The target was a molybdopterin-binding oxidoreductase from Halobellus, or possibly one domain of it. The site included an acidic helix and loop running from Asp56 to Thr69, the stretch from Pro84 to Asp90, and a loop from Leu130 to His135.

Target sequence: MTATPDAHVTVDGESSVRIPVPLPADHGHETATVEGAFRCSTGDLIAEEWTGLAVDALLLDADAPDETTHVQVAGEDGFTVCVPVGAALDGVLSFAESGESVESDPRFAAPGVSGTRTVKGVRRVRPITLDPSEHPEEREELNPAESDDE

The starting design, a 94-residue minibinder, laid its third helix across this site and served as the first running best.

Starting sequence: NTKEEAFDELFNHMTRQKGLTEKDKKILKKFFKKNFDEYNKVRIALKEVLAKPPSEEVKRKRRETSLEYQQELWKLIKKLLKKIREVKAARAAQ

A model of the two together, with the target as the first chain:
């Protein structure tokens, strides 16, 4: 018996796309596989392959505005990153661990985005537009709590 | 540098190895002294300008260029995705 189906990932462009957590087998979303260069907490570079929902397709499905410059990705625990849209376009929402059992909580991963900035338990993906006076760090929360290291 | 040191630096630099006689140098020194106060004022002003870090406006323009590149990349990827979907949809309609 799976958990109750009230958990979702919301992709909030000009339209909203809601993705159930855990991901249904017949979800209908486009998928992709990406290789990422990740660093563990010791700083060692690892390379992993991630399969999941293609972020570029999700942004299109959500009618992300032409003016989008960044994508804000927020997890259930409040961990929030803000990455350039160009970096996010190569990314996935992965519902499976690398080579292991299916994981019910999605992770955001992208090539060129540090593994320490991989968002676990993703609940929101939001295309945003920054102007030159704004800094992406103002849209992040990197220290909400460190309770999910596993 | 003192004013005198700055004058000597300028004069010696400009007159070194020019084949100038001591008479020539006396004439030139009078001319240099007439103009040195203006030269020194500009020299000091340039030192102050060159010591300043890049302004926030320069940093802001660099960010502006990056933002425009991000928007262009997204628009291009969106166009390509739409075309892929159009081709797929046309096949499904047959």
């Amino acid at each position: 018996m799976t958990a109750t189906p009230d958990a979702h990932v919301t992709v909030d462009g000009e339209s909203s796309v809601r993705i159930p957590v855990p991901l249904p087998a017949d979800h209908g979303h486009e998928t992709a596989t990406v290789e990422g260069a990740f660093r563990c907490s010791t700083g060692d570079l690892i390379a992993e392959e991630w399969t999941g929902l293609a972020v570029d397709a999700l942004l299109l499905d959500a009618d992300a505005p032409d003016e989008t410059t960044h994508v804000q990705v927020a997890g259930e625990d409040g961990f929030t990153v803000c990455v350039p849209v160009g970096a996010a376009l190569d990314g996935v929402l992965s519902f499976a661990e690398s080579g292991e059992s299916v994981e019910s909580d999605p992770r955001f991963a992208a090539p060129g985005v540090s593994g320490t900035r991989t968002v676990k338990g993703v609940r929101r993906v939001r295309p945003i537009t920054l102007d030159p006076s704004e800094h992406p760090e103002e849209r992040e929360e990197l220290n909400p709590a460190e309770s999910d290291d596993e | 540098n003192t004013k005198e040191e700055a004058f000597d630096e300028l004069f010696n630099h400009m007159t070194r190895q020019k084949g100038l006689t001591e008479k020539d140098k006396k004439i030139l020194k009078k001319f240099f002294k007439k103009n040195f106060d203006e030269y020194n004022k500009v020299r000091i002003a340039l030192k102050e300008v060159l010591a300043k870090p890049p302004s926030e406006e320069v940093k802001r323009k660099r960010r502006e260029t990056s933002l425009e590149y991000q928007q262009e990349l997204w628009k291009l990827i969106k166009k390509l995705l739409k075309k892929i979907r159009e081709v797929k949809a046309a096949r499904a309609a047959q």

All structures and binding changes described here were computed, and none was measured in the lab.

## Q70R+K78E+L81R

Binder Gln70 lay against target Thr69 and Pro84 and hydrogen-bonded to the Val85 and Gly86 backbone. Binder Lys78 paired with target Asp66 and touched Leu60, while binder Leu81 rested on target Asp56 and Leu60.

When Q70R+K78E+L81R was modeled, the complex was severely destabilized. No reliable pose emerged. Putting a carboxylate beside target Asp66 could have hurt, but the three replacements could not be judged separately.

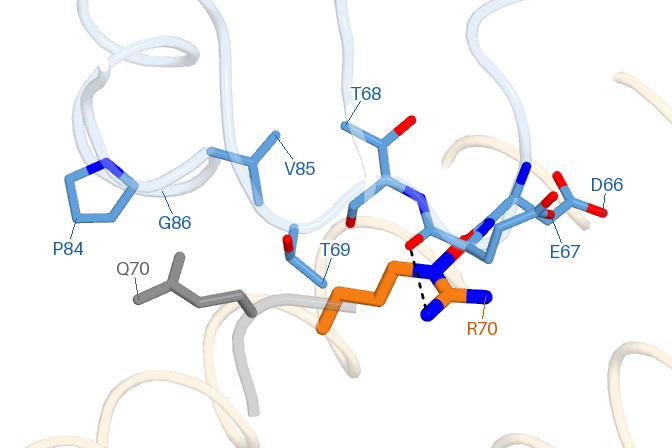
Q70R near target Thr69, Pro84, Val85 and Gly86, with the old side chain gray, the new one orange and target residues blue. The close-ups each come from a single predicted structure, whose polar contacts are dashed; the text counts only contacts that most of the models share.

## W74V

Binder Trp74 sat among target Leu59, Leu60, Ala64, Asp66, Val85 and Leu89, and hydrogen-bonded to the Pro65 backbone.

The bottom line on W74V was poorer predicted binding. Valine reached only target Asp66, Thr68 and Val85. It was probably too small to fill this largely hydrophobic pocket, and it had no equivalent of the indole NH to offer the backbone.

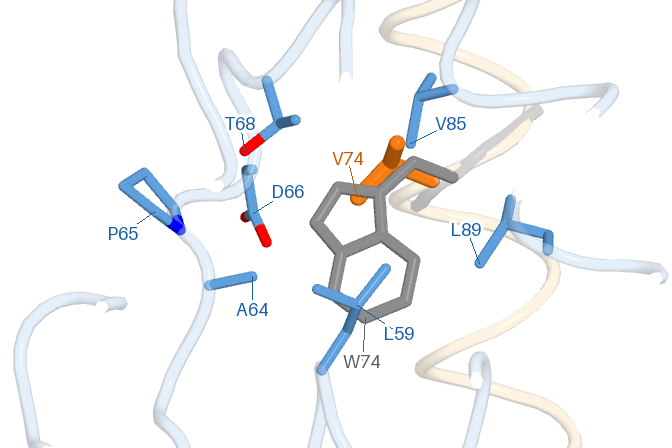
W74V with target Leu59, Pro65, Asp66, Val85 and Leu89.

## R63L

Binder Arg63 hydrogen-bonded to the target's Pro132 backbone and to His135, against which it also lay.

For the R63L mutant, predicted binding was essentially unchanged. Leucine only grazed target Pro132 and Glu134, so the arginine's hydrogen bonds apparently contributed little overall, and the mutant was not kept.

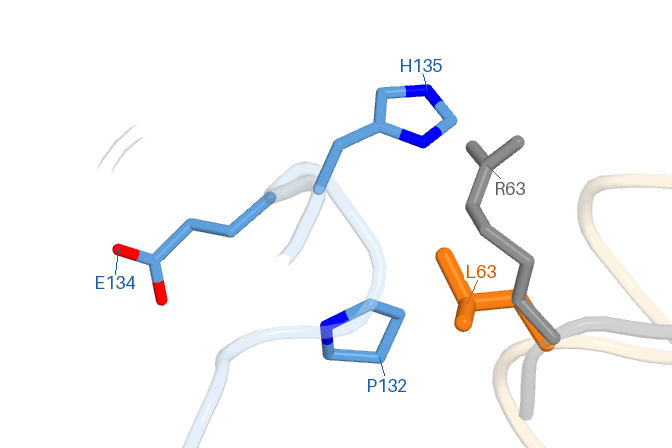
R63L with target Pro132, Glu134 and His135.

## L67N

Binder Leu67 nestled against target Thr69, Leu130, Asp131 and Pro132.

According to the model, L67N probably left affinity about where it was. Asparagine still touched target Thr69 and added a hydrogen bond to the Leu130 backbone, perhaps offsetting the lost packing. The starting design remained the running best.

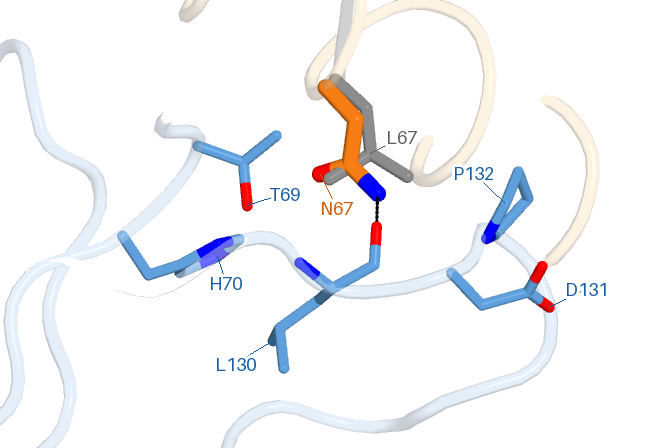
L67N with target Thr69, Leu130, Asp131 and Pro132.

## R85M

Binder Arg85 formed salt bridges with target Glu30 and Asp61 and leaned on Leu60.

The predicted effect of R85M on binding was detrimental. Methionine merely touched target Glu30. Binder Lys88 picked up a salt bridge to that glutamate, but this apparently did not compensate for removing a charged group from between the two acids.

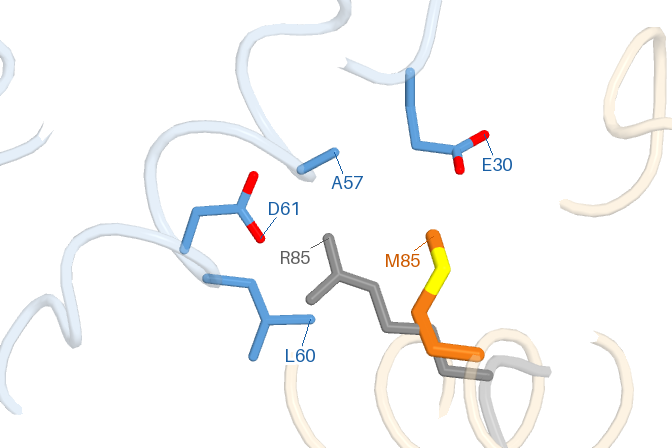
R85M with target Glu30, Leu60 and Asp61.

## L67H+K75N+R85H

These replacements affected binder Leu67 at the target's Leu130 loop, binder Lys75 against target Asp66, and binder Arg85 between target Glu30 and Asp61.

When L67H+K75N+R85H was modeled, the complex was greatly weakened, and the binder could not be placed with confidence. Losing two positive charges opposite an acidic surface was a plausible cause, although no single replacement could be blamed.

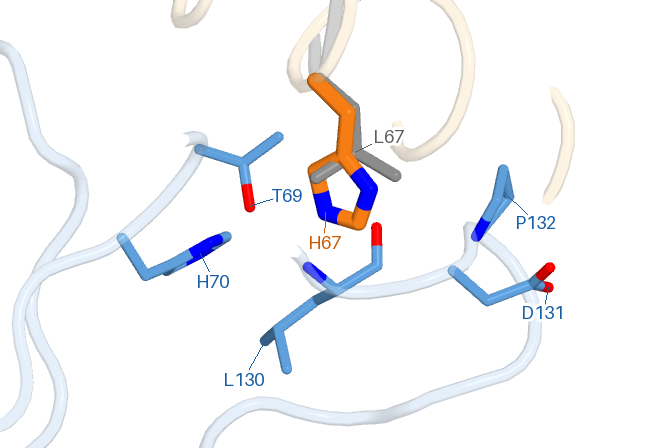
L67H with target Thr69, His70, Leu130 and Pro132.

## L81W

Binder Leu81 made its contacts with Asp56 and Leu60 on the target's acidic helix.

The upshot of L81W was weaker predicted binding. Tryptophan touched target Glu30, Asp56 and Ala57 and hydrogen-bonded to Asp56, but no longer touched Leu60. The added contacts may have been worth less than the fit of one leucine against another.

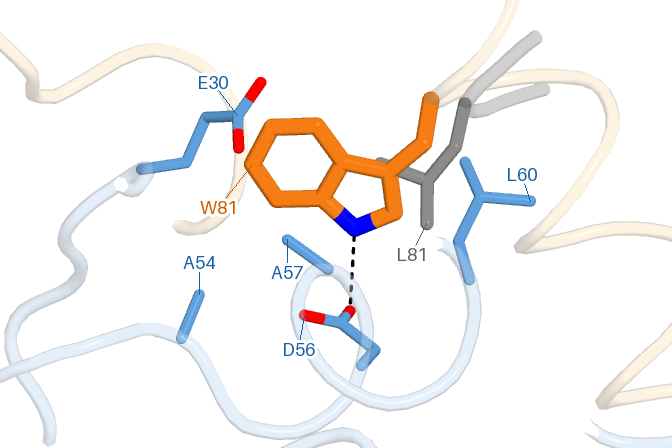
L81W with target Glu30, Asp56, Ala57 and Leu60.

## Q71R+W74F+K75E

Binder Gln71 touched target Glu67 and Thr69 and hydrogen-bonded to the Glu67 backbone. Binder Trp74 filled the pocket, and binder Lys75 lay against target Asp66.

For this triple mutant, the modeled interface bound worse. Arginine retained only the contact with target Glu67, phenylalanine kept much of the pocket packing but lost the Pro65 hydrogen bond, and glutamate brought a like charge close to target Asp66. Any of these could have contributed.

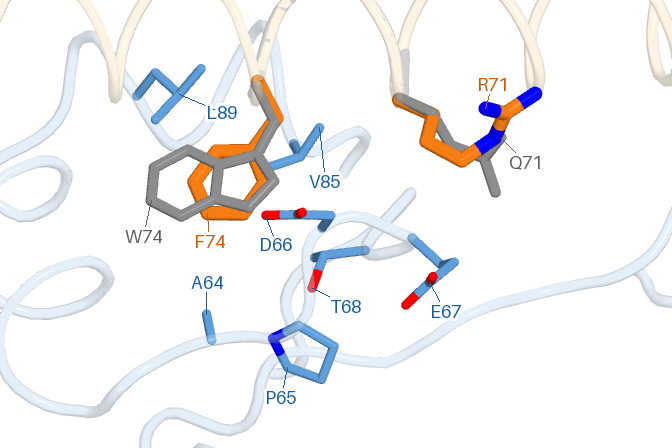
W74F and Q71R with target Pro65, Asp66, Glu67, Val85 and Leu89.

## L81Y

Binder Leu81, still resting on target Asp56 and Leu60, was next replaced by tyrosine.

In the model, L81Y probably lowered affinity sharply, leaving no trustworthy pose. Taken with L81W, this suggested that large aromatics fitted poorly here, though the contacts did not explain why tyrosine fared worse than tryptophan.

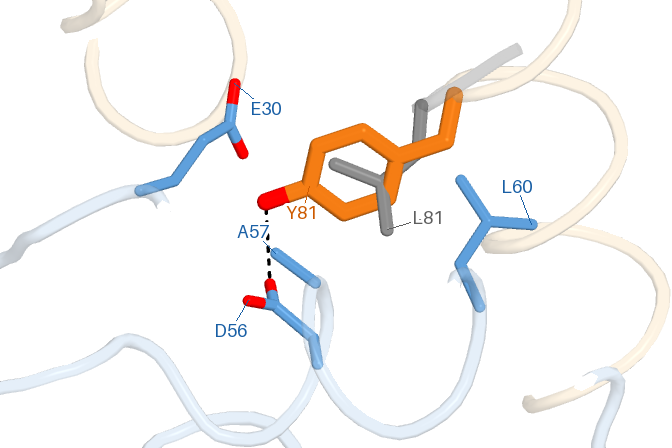
L81Y with target Glu30, Asp56, Ala57 and Leu60.

## R85K

Lysine was substituted for binder Arg85, the partner of target Glu30 and Asp61.

The computed effect of R85K on binding was unfavorable. Lysine only brushed target Leu60 and Asp61 and made neither salt bridge, while binder Lys88 again took up target Glu30. Since methionine had also lost ground, the position probably needed the reach and broad guanidinium group of arginine as well as its charge.

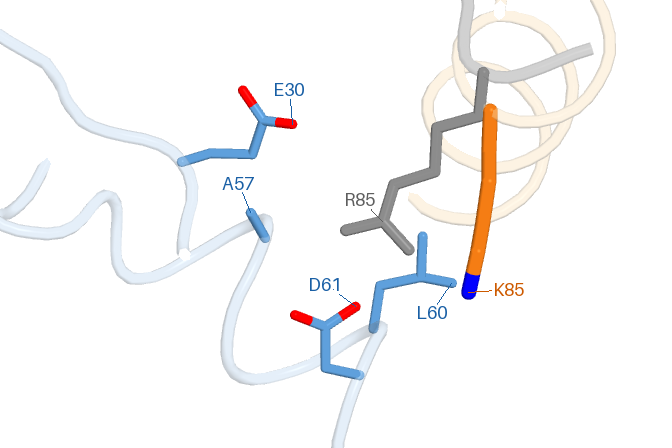
R85K with target Glu30, Leu60 and Asp61.

## L67H+Q71Y+I77R

Binder Leu67 lay against the target's Leu130 loop, binder Gln71 against target Glu67 and Thr69, and binder Ile77 against target Leu89 alone.

When L67H+Q71Y+I77R was modeled, the complex was stabilized, and this mutant became the running best. Histidine added a contact with target His70 and a hydrogen bond to the Glu134 backbone. Tyrosine kept the glutamine's packing without its hydrogen bond. Arginine still touched target Leu89, hydrogen-bonded to its backbone, and formed salt bridges with Asp56 and Asp90. That charge pairing was an attractive explanation, but the credit belonged to the set.

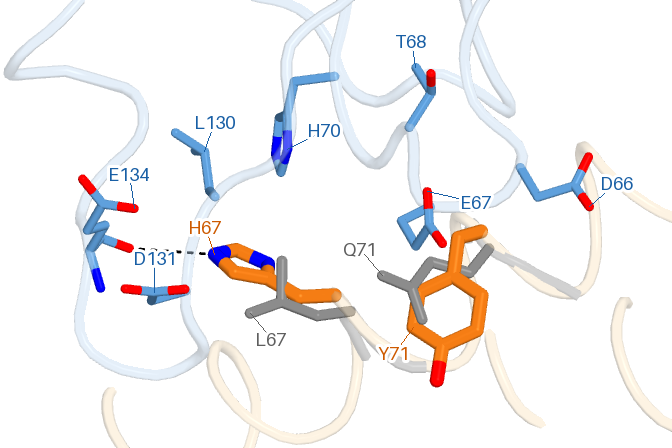
L67H and Q71Y with target Glu67, His70, Leu130 and Glu134.

## Q17S

In the new running best, Gln17, in a binder loop away from the main helix, hydrogen-bonded to target Thr33.

The bottom line on Q17S was reduced predicted binding. Serine made only glancing contact with target Thr31 and Thr33, probably being too short to hold the hydrogen bond. Binder His67 also lost its bond to target Glu134.

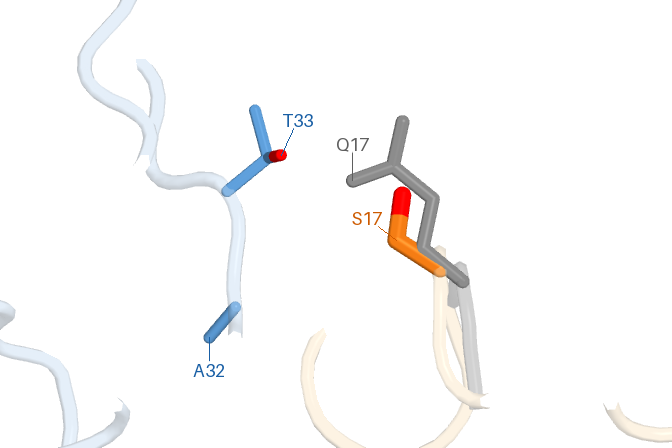
Q17S with target Ala32 and Thr33.

## R63H

Binder Arg63 now hydrogen-bonded to the target's Glu134 backbone and to His135, while still lying against the latter.

For the R63H mutant, the interface was predicted to bind better, and the replacement was carried forward. Histidine rested against target His135 and Pro136, and binder His67 traded its bond to target Glu134 for bonds to the Leu130 and Asp131 backbone. A compact ring may have seated this loop better than arginine, or than leucine had in the earlier background.

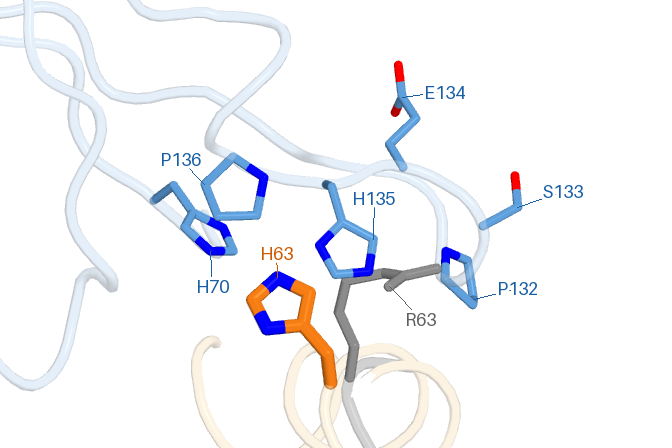
R63H with target Pro132, Glu134, His135 and Pro136.

## R60N

Binder Arg60, at the end of the contact strip, touched only target His135.

According to the model, R60N probably made little difference to affinity, and it was not retained. Asparagine had no persistent contact with the target, suggesting that this peripheral position carried little of the interface.

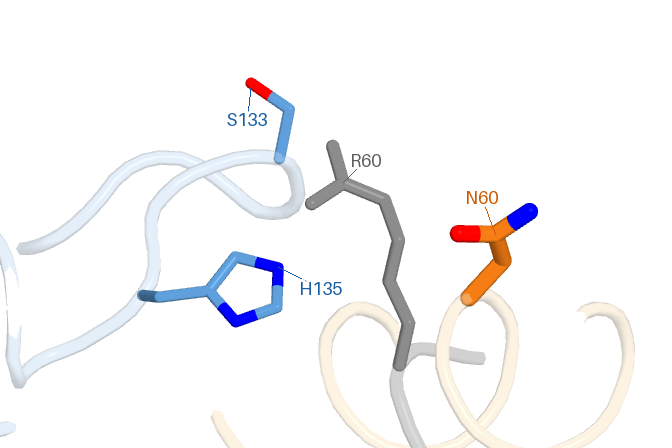
R60N with target Ser133 and His135.

## Q70K

Binder Gln70 sat against target Thr69 and Pro84 and hydrogen-bonded to the Gly86 backbone.

The predicted effect of Q70K on binding was strongly detrimental, and no dependable pose was found. This spot offered backbone groups and uncharged side chains, so it probably suited a neutral amide better than a partly buried charge. The earlier loss with the mutant containing Q70R was consistent with that reading.

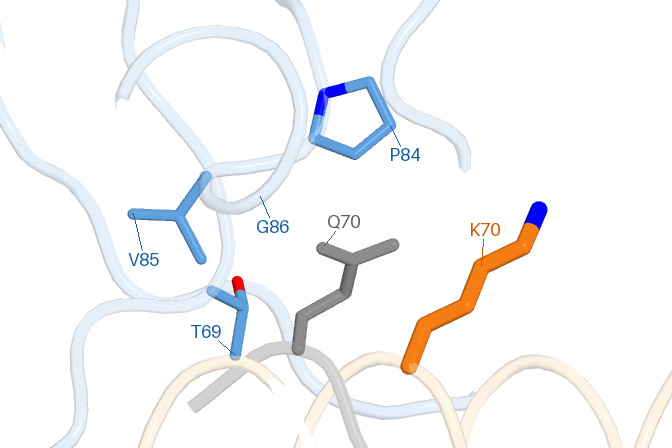
Q70K with target Thr69, Pro84, Val85 and Gly86.

## R77K

Binder Arg77 bridged target Asp56 and Asp90, touched Leu89 and hydrogen-bonded to its backbone.

When R77K was modeled, the complex became more stable, giving a new running best. Lysine kept the target Asp56 salt bridge and Leu89 packing but gave up Asp90 and the backbone bond. Elsewhere, binder Lys18 gained a salt bridge to target Asp56, and binder Lys78 gained one to target Asp63. The local contacts did not explain the gain, but the slimmer side chain may have let its neighbors settle more favorably.

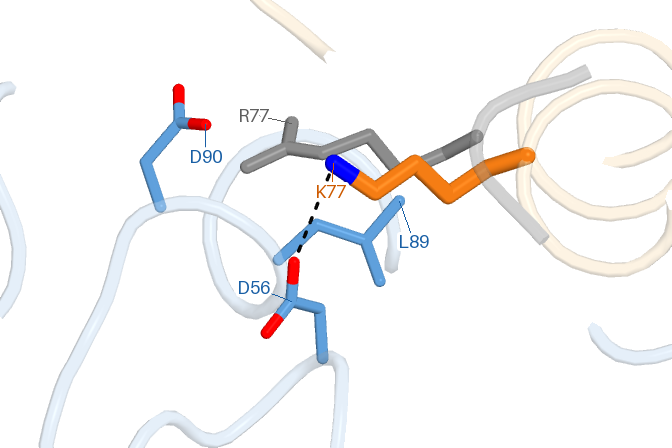
R77K with target Asp56, Leu89 and Asp90.

## W74L+K77R+L81H

Binder Trp74 occupied the pocket and bonded to the target's Pro65 backbone, binder Lys77 paired with target Asp56 beside Leu89, and binder Leu81 rested on target Asp56 and Leu60.

The net result of W74L+K77R+L81H was poorer predicted binding. Leucine touched only target Thr68, Val85 and Leu89. Arginine regained its former contacts and histidine hydrogen-bonded to target Glu30, while binder Lys18 lost its salt bridges to target Glu30 and Asp56. An underfilled pocket and the reversal of R77K were both plausible causes, though neither was isolated here.

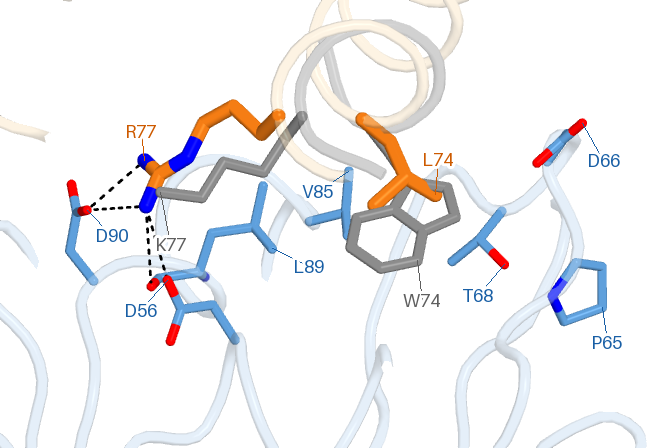
W74L and K77R with target Asp56, Pro65, Val85, Leu89 and Asp90.

## The overall best design

The best design carried R63H+L67H+Q71Y+I77K. It was predicted to bind far better than the starting design, with a confidently modeled interface.

Final sequence: NTKEEAFDELFNHMTRQKGLTEKDKKILKKFFKKNFDEYNKVRIALKEVLAKPPSEEVKRKRHETSHEYQYELWKLKKKLLKKIREVKAARAAQ

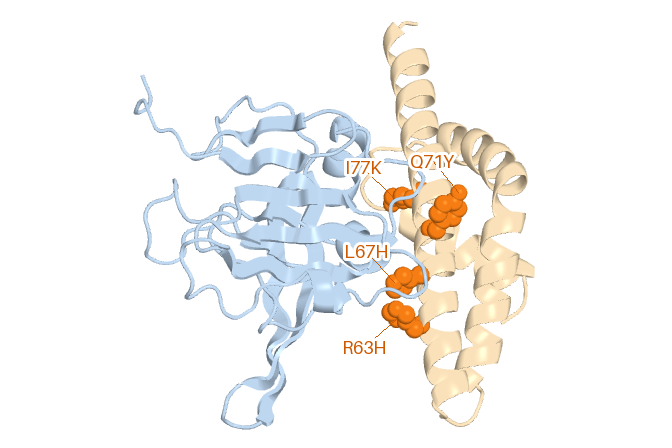
The whole final complex, with the target pale blue, the binder pale orange and side chains that differ from the start as orange spheres.

At the center of the interface, the predictions favored tryptophan at binder position 74, filling the pocket around target Leu59, Val85 and Leu89 and bonding to the Pro65 backbone. Beside it they favored a neutral glutamine at 70, facing the target's Val85 and Gly86 backbone, and leucine at 81 against target Leu60.

Around this core, they favored positive side chains matched to particular acids. Lysine outperformed arginine at binder position 77, near target Asp56, whereas arginine outperformed lysine at 85, near target Asp61. Binder Lys18 and Lys78 added further salt bridges, though neither was tested alone. Toward the edges, histidine was preferred at binder position 63, against target His135, and glutamine over serine at 17, reaching target Thr33. Binder His67 and Tyr71 were supported only as part of a set, and position 60 seemed to matter little.

The predictions argued against shrinking binder Trp74, putting a positive charge at 70, placing large aromatics at 81 or replacing Arg85. Less certainly, since these were tried only in combinations, they also argued against acidic side chains at binder positions 75 and 78, facing target Asp66.